# An antibody against a MarR regulator, side chain by side chain

Our target was a DNA-binding transcriptional regulator of the MarR family, from Deinococcus. The site was a mostly helical surface, with short loops between the helices, and the binder was an antibody Fv made of heavy and light variable domains.

The target sequence: MTSPPSSPPTQEQVGRFLASMWRFHRRLKQELDPLLTARHGIDARKFLILRAIQAGQQYPTLLSEHLQIPATLLSRYLDQLTKGGLIERRLDAQDSRRTCLSLTPAGQEVVRDTLDTVYSLTGARLTQLDPQILPALLGALELLTHEDPA

The starting antibody: VH: QVHLVQSGSELKKPGASVKVSCKASGYDDDNYAFKWVRQAPGQGLEWMGWIVTSNGTPAYAQGFTGRFVFSLDTSVDTAFLEISSLKTEDTGIYYCATPGSLDSDEVTASYDLLAVWGRGTLVTVSS VL: QSVLTQPPSASGTPGQSVNISCSGSSSNIGSRSVYWYQQLPGTAPKLLIYRNDKRPSGVPDRFSGSKSDTSASLAISGLRSEDEADYYCATPGSNPVDDLFGGGTKLTVL

Modelled complex:
Amino acid sequence: MTSPPSSPPTQEQVGRFLASMWRFHRRLKQELDPLLTARHGIDARKFLILRAIQAGQQYPTLLSEHLQIPATLLSRYLDQLTKGGLIERRLDAQDSRRTCLSLTPAGQEVVRDTLDTVYSLTGARLTQLDPQILPALLGALELLTHEDPA
Amino acid sequence: QVHLVQSGSELKKPGASVKVSCKASGYDDDNYAFKWVRQAPGQGLEWMGWIVTSNGTPAYAQGFTGRFVFSLDTSVDTAFLEISSLKTEDTGIYYCATPGSLDSDEVTASYDLLAVWGRGTLVTVSS
Amino acid sequence: QSVLTQPPSASGTPGQSVNISCSGSSSNIGSRSVYWYQQLPGTAPKLLIYRNDKRPSGVPDRFSGSKSDTSASLAISGLRSEDEADYYCATPGSNPVDDLFGGGTKLTVL
């Protein structure tokens, strides 16, 4: 925000924002976690790894940095996902020192099915908003998550 | 290797209750699901629902949202199916299943559906 | 959710091949993996084919699965008398609470 209306937000307003964000996240997580387990046999961390690989994070070292997961823990998850047939590894054609990660067709199905569920659950909540509020909300969240220039 | 061991046959009268158990062993993960399937005499497989160990939240298929209750005792890795106010049409075999690992060290995701099955518990309801 | 449709019965003679079909829709078979279960008389179902065409360890290679558009097929070659069983196709439903089973096909080996 470059120019608040007349004064900075009150402590009560900041508290309401934080509590609402946590409540929204908690409620979505409460609905999603059982479905991930029952439907796909994975947890949220494994899902995030699959999403990141789908989005182009093909190298374990970059994936560790992107997801903020220690390398030894990530290696364990990647082994489990490989054994489960959701990802595959191959040597990088341009650098044989690296392995390249990709989703199998099964892994793509897991991500697609989970995203459909997340979009349905989240979409139902967003549909409660007046149509003009959603663009303003999205704009606000983009501003709040913008990184300052170095 | 994941194994599911179910309790033995039950013979009950209409109006009674029954509690079927399904004990899991061989899981390396604390988060897994018990899925329940019914098979009436001479009929096909009928999806009943699931319960997950992470928070004990059950989900029921349509038609199983009344007299059927899924529960857990995670201290012994055991799921329970309780059927109250038994009717003669509740007679059938009740299977527990899970999308767990296969015997060949293959790990399957839940989209592999029902990879491991218990042997089933026959519940007979007759007057 | 649409019910997966299987023929109620199929038959063949030892040594022949048989195919068991499973018809669905774009919201199930068309977009999701298909599974096949074998239920021998008096036993629990057993996973036979997963992820459309893959066999668990211990399942002979004479069992194979395939999928095209909104239909799936289980093929059994070199048919044997011990293959006499009920066969079910299955797939995750579009409703994440529900899995879908076909009605089952009783295979008779003559």
């Amino acid at each position: 925000m470059t120019s608040p209306p007349s004064s900075p937000p009150t402590q009560e307003q900041v508290g309401r924002f934080l509590a609402s964000m946590w409540r929204f996240h908690r409620r979505l997580k409460q609905e999603l976690d059982p479905l991930l387990t029952a439907r796909h046999g994975i947890d949220a961390r494994k899902f995030l790894i699959l999403r990141a690989i789908q989005a182009g994070q093909q190298y374990p070292t970059l994936l560790s940095e992107h997801l903020q997961i220690p390398a030894t823990l990530l290696s364990r998850y990647l082994d489990q996902l490989t054994k489960g047939g959701l990802i595959e590894r191959r040597l990088d054609a341009q650098d044989s020192r690296r392995t390249c990660l990709s989703l199998t067709p099964a892994g793509q199905e897991v991500v697609r099915d989970t995203l459909d569920t997340v979009y349905s659950l989240t979409g139902a909540r967003l549909t409660q908003l007046d149509p003009q509020i959603l663009p303003a909300l999205l704009g606000a969240l983009e501003l709040l998550t913008h990184e300052d220039p170095a | 290797q994941v194994h599911l061991v179910q309790s033995g046959s039950e013979l009950k009268k209409p109006g009674a209750s029954v509690k079927v158990s399904c004990k899991a062993s061989g899981y390396d993960d604390d988060n897994y699901a018990f899925k329940w399937v019914r098979q009436a005499p001479g009929q096909g497989l009928e999806w009943m629902g699931w319960i997950v160990t992470s928070n004990g939240t059950p989900a029921y298929a349509q038609g199983f949202t009344g007299r059927f209750v899924f529960s857990l005792d995670t201290s012994v890795d055991t799921a329970f199916l309780e059927i109250s106010s038994l009717k003669t049409e509740d007679t059938g075999i009740y299977y527990c299943a899970t999308p767990g690992s296969l015997d060949s060290d293959e790990v399957t995701a839940s989209y592999d559906l029902l990879a491991v099955w218990g042997r089933g518990t026959l519940v007979t309801v007759s007057s | 959710q649409s019910v997966l449709t299987q023929p109620p019965s199929a038959s063949g003679t030892p040594g022949q091949s048989v195919n068991i079909s499973c018809s669905g829709s774009s919201s199930n078979i068309g977009s999701r993996s298909v599974y096949w279960y074998q239920q021998l008389p008096g036993t629990a179902p057993k996973l036979l084919i997963y992820r459309n065409d893959k066999r668990p360890s211990g399942v002979p290679d004479r069992f194979s699965g395939s999928k095209s558009d909104t239909s799936a097929s289980l093929a059994i070659s070199g048919l044997r008398s011990e293959d006499e069983a009920d066969y079910y196709c299955a797939t995750p439903g579009s409703n994440p609470v529900d899995d879908l089973f076909g009605g089952g096909t009783k295979l008779t080996v003559l």

All structures here came from modelling, and all effects on binding were predicted from those models rather than measured. Numbering runs sequentially along each chain, with no antibody scheme. Antibody residues are marked heavy or light, and the residues they contact belong to the target. A script chose the mutations, and each variant was compared with the parent sequence, meaning the best design up to that point.

## Heavy loops and CDR-L2

We began with heavy S110→F in CDR-H3, where the serine had no consistent contact with the target. Under this mutation, predicted affinity went down. The model could no longer place the antibody reliably, so the cause was unclear, though a large ring may have been hard to accommodate.

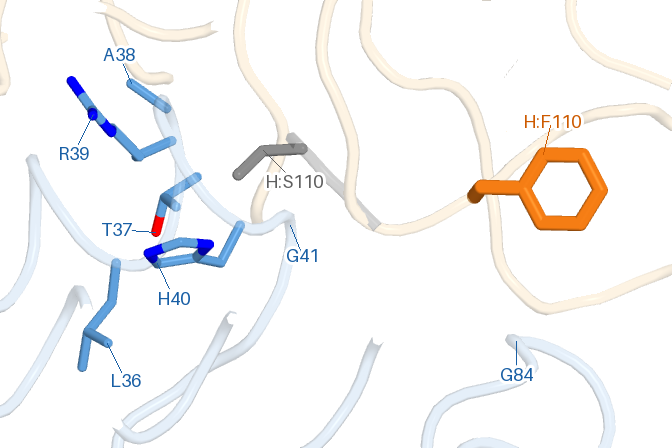
Heavy S110→F laid onto the parent's pose near target residues 36–41 and G84, with the old side chain gray, the new one orange and the target blue. These views use one predicted model apiece and draw its polar contacts as dashes; the text counts only contacts that most of the models share.

Next came heavy N31→L, heavy S110→T and light R51→H together. Heavy N31 had only grazed T37, while light R51 hydrogen-bonded to the G84 backbone and rested against A106. The trio left the antibody a weaker binder in the prediction, with no dependable binding geometry. Histidine lacks arginine's reach, but we could not single out any one mutation.

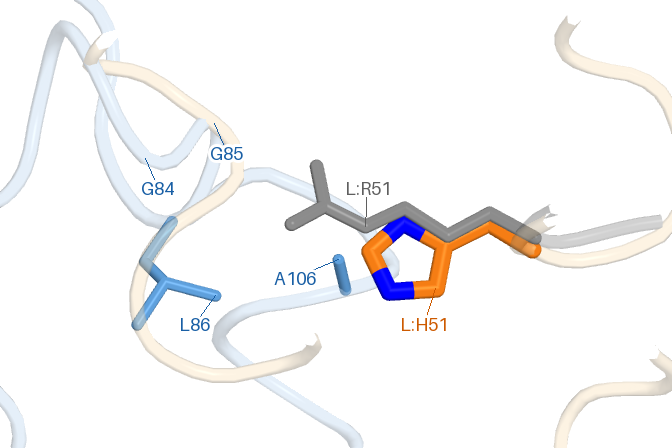
Light R51→H laid onto the parent's pose, beside target G84, G85, L86 and A106.

## CDR-L1 at R112 and D116

Then we came to light S31→Y. The serine had held R112 through a backbone hydrogen bond. If tyrosine took its place, the model said, the antibody would bind better. The backbone bond survived, the ring lay against R112 and D116, and a hydrogen bond to D116 appeared. Tyrosine probably suited this charged patch because it offers both a flat face for packing and a hydroxyl for a carboxylate. This variant became the parent sequence.

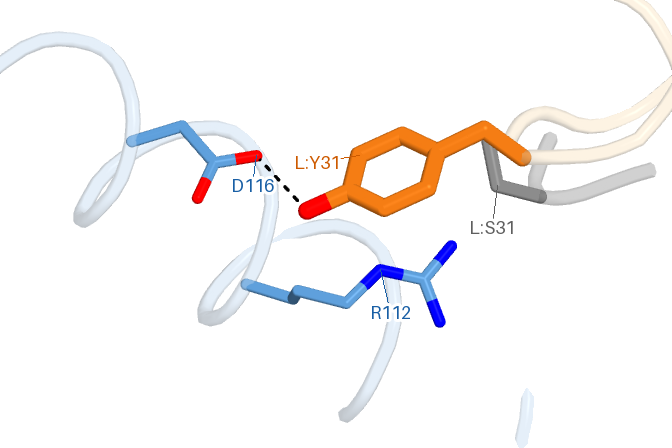
Light S31→Y with target R112 and D116.

Light Y31→G then changed that same residue, with its contacts to R112 and D116. Glycine probably left the antibody binding less tightly, by the model's estimate. At this position only the backbone bond to R112 remained. Elsewhere, heavy N31 gained a hydrogen bond to T37 and heavy D103 lost one to Q80. Since serine and glycine both made the backbone bond, tyrosine's advantage seemed to lie in its side chain.

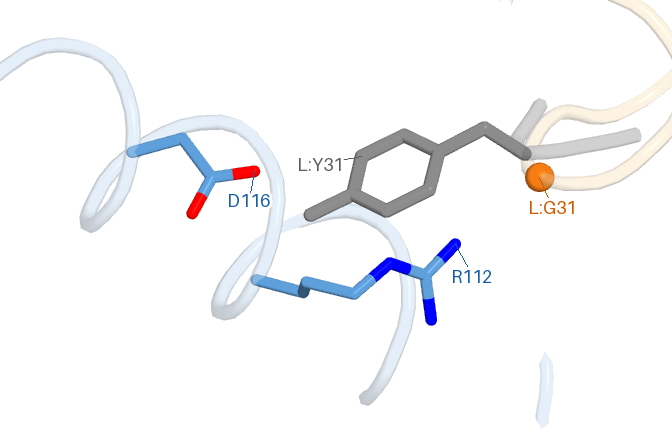
Light Y31→G with target R112 and D116.

## Around the P34–G41 stretch

Heavy G100→I altered a CDR-H3 glycine that just brushed G41. Under this mutation, computed affinity held roughly steady, and we kept the parent. Isoleucine found no lasting partner. Heavy N31 gained a hydrogen bond to T37, while heavy L102 lost its packing on K46 and heavy D103 its bond to Q80. The extra hydrophobic surface apparently had nothing to lean on.

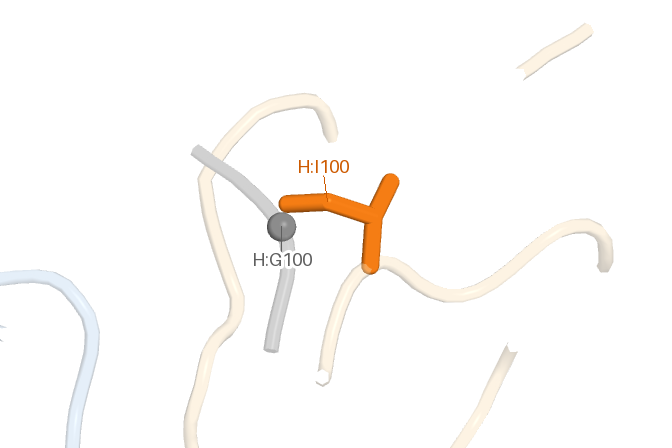
Heavy G100→I, with no target residue near enough to draw.

Heavy V52→D changed a CDR-H2 valine that sat against P34, T37 and A38. It left the antibody a far weaker predicted binder, and no trustworthy pose emerged. That patch is largely nonpolar, so a carboxylate would likely have had to shed water without finding a compensating charge.

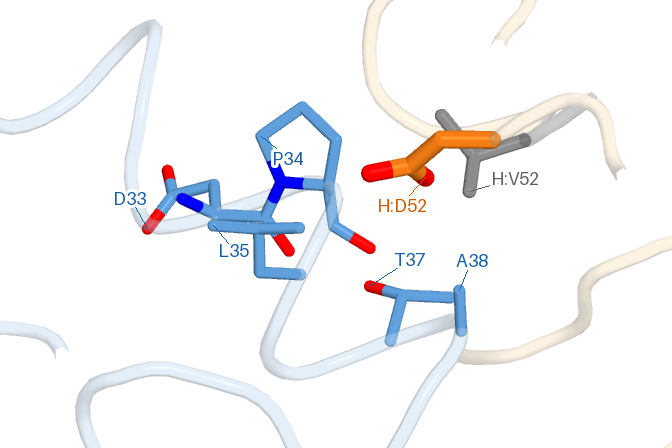
Heavy V52→D laid onto the parent's pose, near target D33, P34, L35, T37 and A38.

## CDR-L1, CDR-L2 and their neighbours

Light R51→T addressed, on its own, the arginine that reached G84 and A106. If it were made, the antibody was expected to bind much worse. The complex became uncertain in the model. Threonine was plausibly too short to donate a hydrogen bond to that backbone or to cover the alanine.

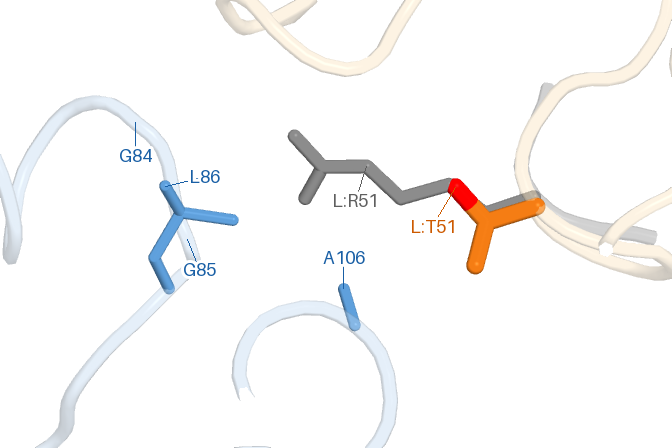
Light R51→T with target G84, G85, L86 and A106.

Another variant combined heavy S110→T, light Y31→F and light S33→Y. In this parent, heavy S110 skimmed G84, light Y31 engaged R112 and D116, and light S33 hydrogen-bonded to E109 through both backbone and side chain. The combination probably left the antibody binding far less tightly, according to the model, which settled on no clear pose. Phenylalanine lacks a hydroxyl for D116, and tyrosine may have crowded E109, but their effects could not be separated.

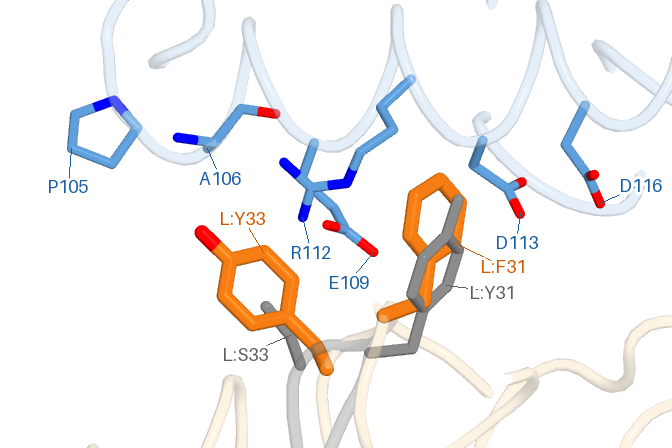
Light Y31→F and S33→Y near target E109, R112, D113 and D116.

Light S33→T added just a methyl group to the serine bonded to E109. Under this mutation, predicted affinity fell sharply, and the antibody's placement became unreliable. Threonine keeps a hydroxyl, so I would suspect the branching, which could have disturbed the loop or the approach to the glutamate. Even a conservative substitution can matter when backbone and side chain share a partner.

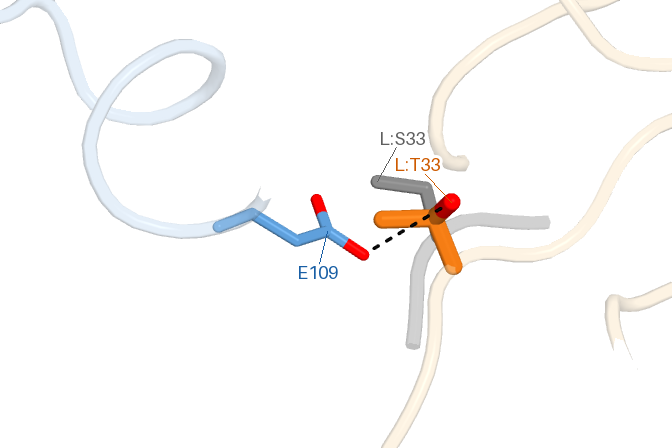
Light S33→T with target E109.

We then saw heavy G100→Y, light Y31→R and light R51→T together, at the residues facing G41, the R112–D116 pair, and G84 with A106, respectively. They left the antibody a much weaker binder in the calculation, again without a credible pose. Light R51→T had done as much alone, so this told us little about the other mutations.

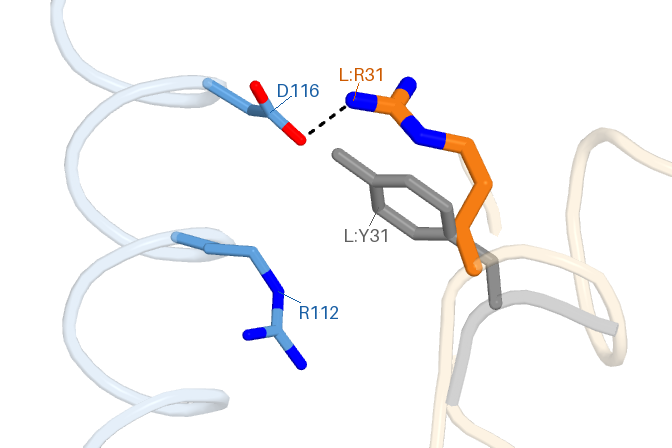
Light Y31→R with target R112 and D116.

## CDR-L3 and CDR-H3 around R39 and G41

Light N95→D changed a residue whose backbone hydrogen-bonded to R39. If it were made, the antibody was predicted to bind about equally well, so the parent stayed. Aspartate kept the backbone bond but formed no salt bridge. A nearby arginine was apparently no guarantee that an added acid would pair with it.

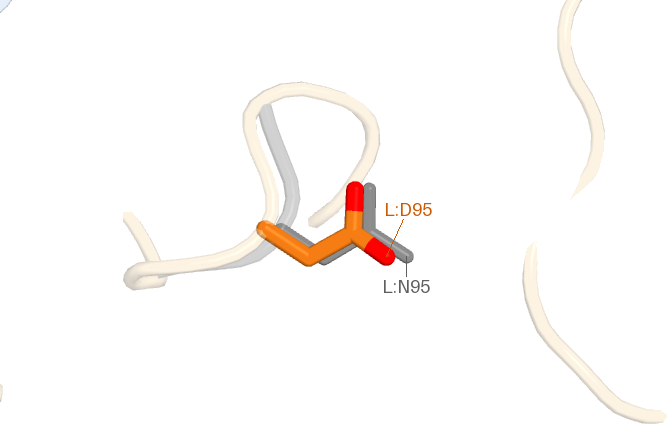
Light N95→D, with no target residue close enough to show.

Heavy G100→Y now appeared alone, at the glycine that brushed G41. The model suggested that it probably left the antibody binding about as tightly, and it was not carried forward. Tyrosine made no persistent contact, and heavy V52 lost its packing on A38. As with isoleucine, the position seemed to tolerate bulk without putting it to use.

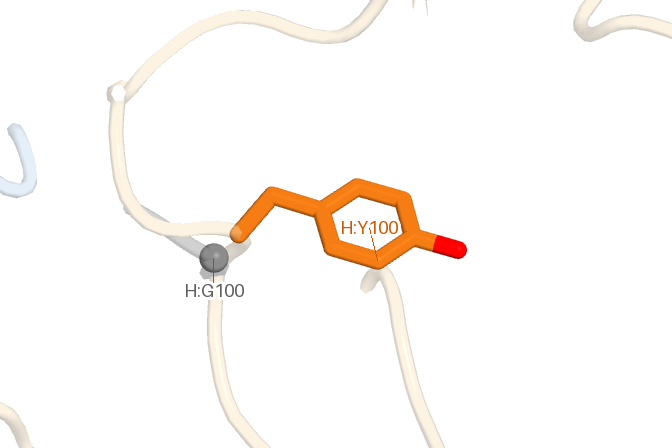
Heavy G100→Y, with no target residue within drawing range.

Light P92→L replaced a proline that lay against R39. Under this mutation, predicted affinity went up, giving us a new parent sequence. Leucine also packed on R39, while heavy V52 lost contact with A38 and heavy D103 lost its hydrogen bond to Q80. Those contacts did not explain the gain. Leucine may have fitted the nonpolar stem of the arginine better, or removing proline may have relaxed the loop.

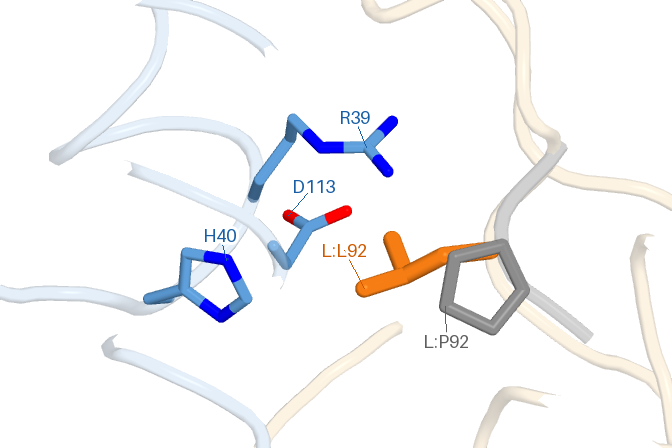
Light P92→L with target R39, H40 and D113.

Next door was light G93→E, at another residue bonded to R39 through its backbone. It left the antibody a weaker binder, as modelled. The backbone bond persisted and glutamate added no salt bridge, so the contacts offered no clear reason. Glycine may have allowed a loop shape that other residues adopt less easily.

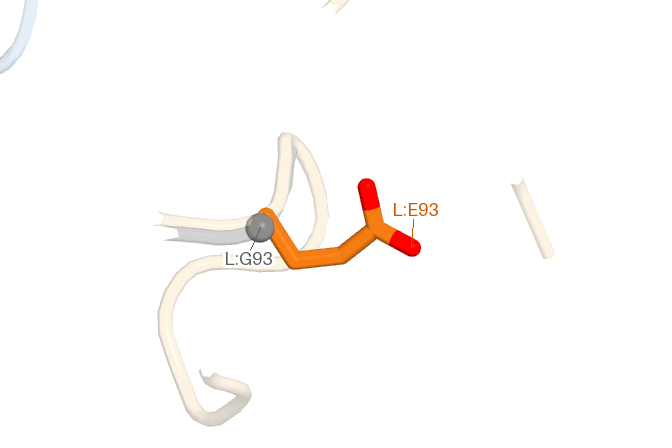
Light G93→E, with no target residue near enough to include.

## The heavy loops from P34 to L86

Heavy P99→R, L102→F and D103→N arrived together in CDR-H3. The proline had lightly touched T37 and A38. The leucine had packed on I42, K46 and L86, with backbone hydrogen bonds to G41 and K46. The aspartate had formed a salt bridge with K46 and a backbone bond to Q80, but also sat near the like-charged D43.

If all three were made, the antibody was predicted to bind better, and this became the parent sequence. Heavy R99 packed on G41, heavy F102 spread across G41, I42, Q80 and G84, and heavy N103 hydrogen-bonded to Q80. The K46 contacts were gone, as were the backbone bond to G41 and the packing on L86. A broad ring may have suited a surface rich in glycine, and a neutral amide may have eased repulsion from D43, but the credit belonged to the set.

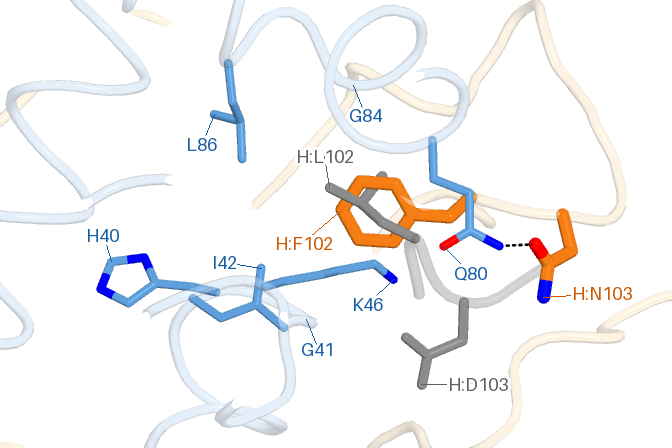
Heavy L102→F and D103→N near target G41, I42, K46, Q80, G84 and L86.

Heavy V52→Y returned to the CDR-H2 valine, now touching P34 and T37. In the prediction, it probably left the antibody binding less tightly. Tyrosine kept those contacts and reached D33, but light P96 lost its packing on L35. The larger ring may have nudged the helix away from CDR-L3. Taken with the aspartate result, this suggested a preference for a compact, nonpolar residue.

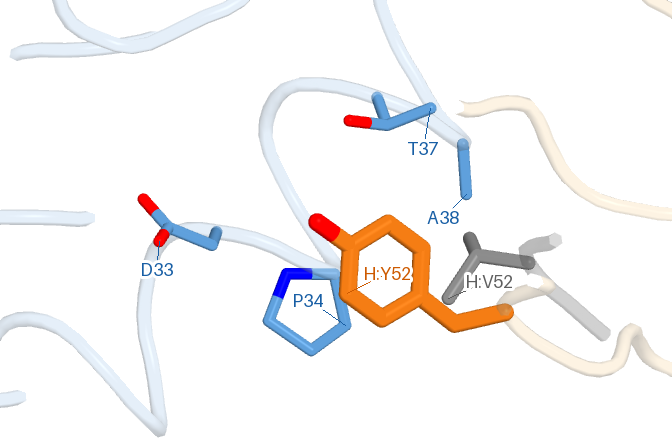
Heavy V52→Y with target D33, P34, T37 and A38.

Heavy A109→L enlarged an alanine that rested on K83. Under this mutation, computed affinity was essentially unchanged, and the parent stood. Leucine held no stable contact, while heavy R99 gained hydrogen bonds to the A38 and R39 backbones and packing on H40. Those gains and the lost K83 contact may have offset one another.

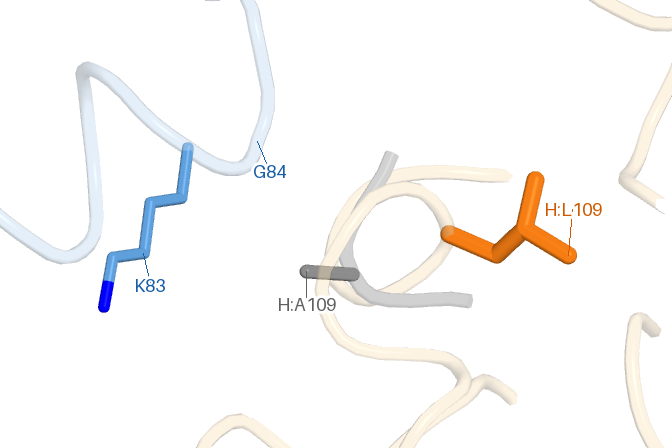
Heavy A109→L with target K83 and G84.

## What the target asked for

The best design overall carried light S31→Y and P92→L, plus heavy P99→R, L102→F and D103→N. It was predicted to bind far better than the starting antibody, with a confidently modelled interface.

Its sequence: VH: QVHLVQSGSELKKPGASVKVSCKASGYDDDNYAFKWVRQAPGQGLEWMGWIVTSNGTPAYAQGFTGRFVFSLDTSVDTAFLEISSLKTEDTGIYYCATRGSFNSDEVTASYDLLAVWGRGTLVTVSS VL: QSVLTQPPSASGTPGQSVNISCSGSSSNIGYRSVYWYQQLPGTAPKLLIYRNDKRPSGVPDRFSGSKSDTSASLAISGLRSEDEADYYCATLGSNPVDDLFGGGTKLTVL

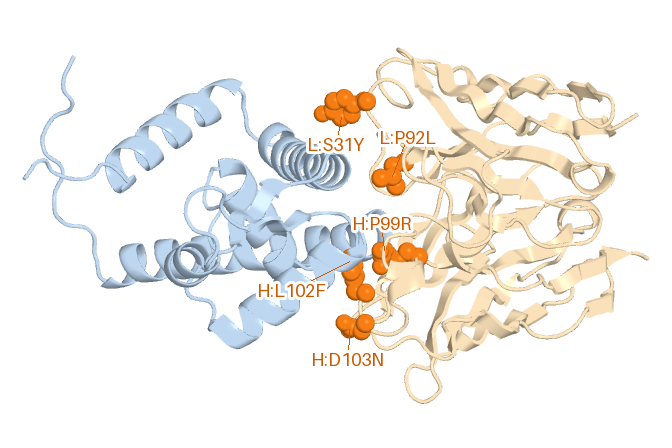
The whole final complex, with the target pale blue, the antibody pale orange and side chains that differ from the start as orange spheres.

On the light chain, the predictions favored tyrosine at 31 for R112 and D116, a small unbranched serine at 33 for E109, and a long arginine at 51 for G84 and A106. Around target R39, they favored leucine at light 92 and glycine at light 93, with the backbone of CDR-L3 supplying the hydrogen bonds. Light R32 paired with D113 throughout the starting and final models, although it was never varied.

On the heavy chain, they favored compact, nonpolar valine at 52, which covered the P34–A38 patch alongside the untested W50, A33, K35 and T57. In CDR-H3, they favored R99, F102 and N103 as a group across G41, I42, Q80 and G84.

The predictions argued against an acid or a large ring at heavy 52, phenylalanine at heavy 110, shortening light 31 or 51, branching at light 33, and glutamate at light 93. Extra bulk at heavy 100 or 109 and an acid at light 95 brought no predicted benefit.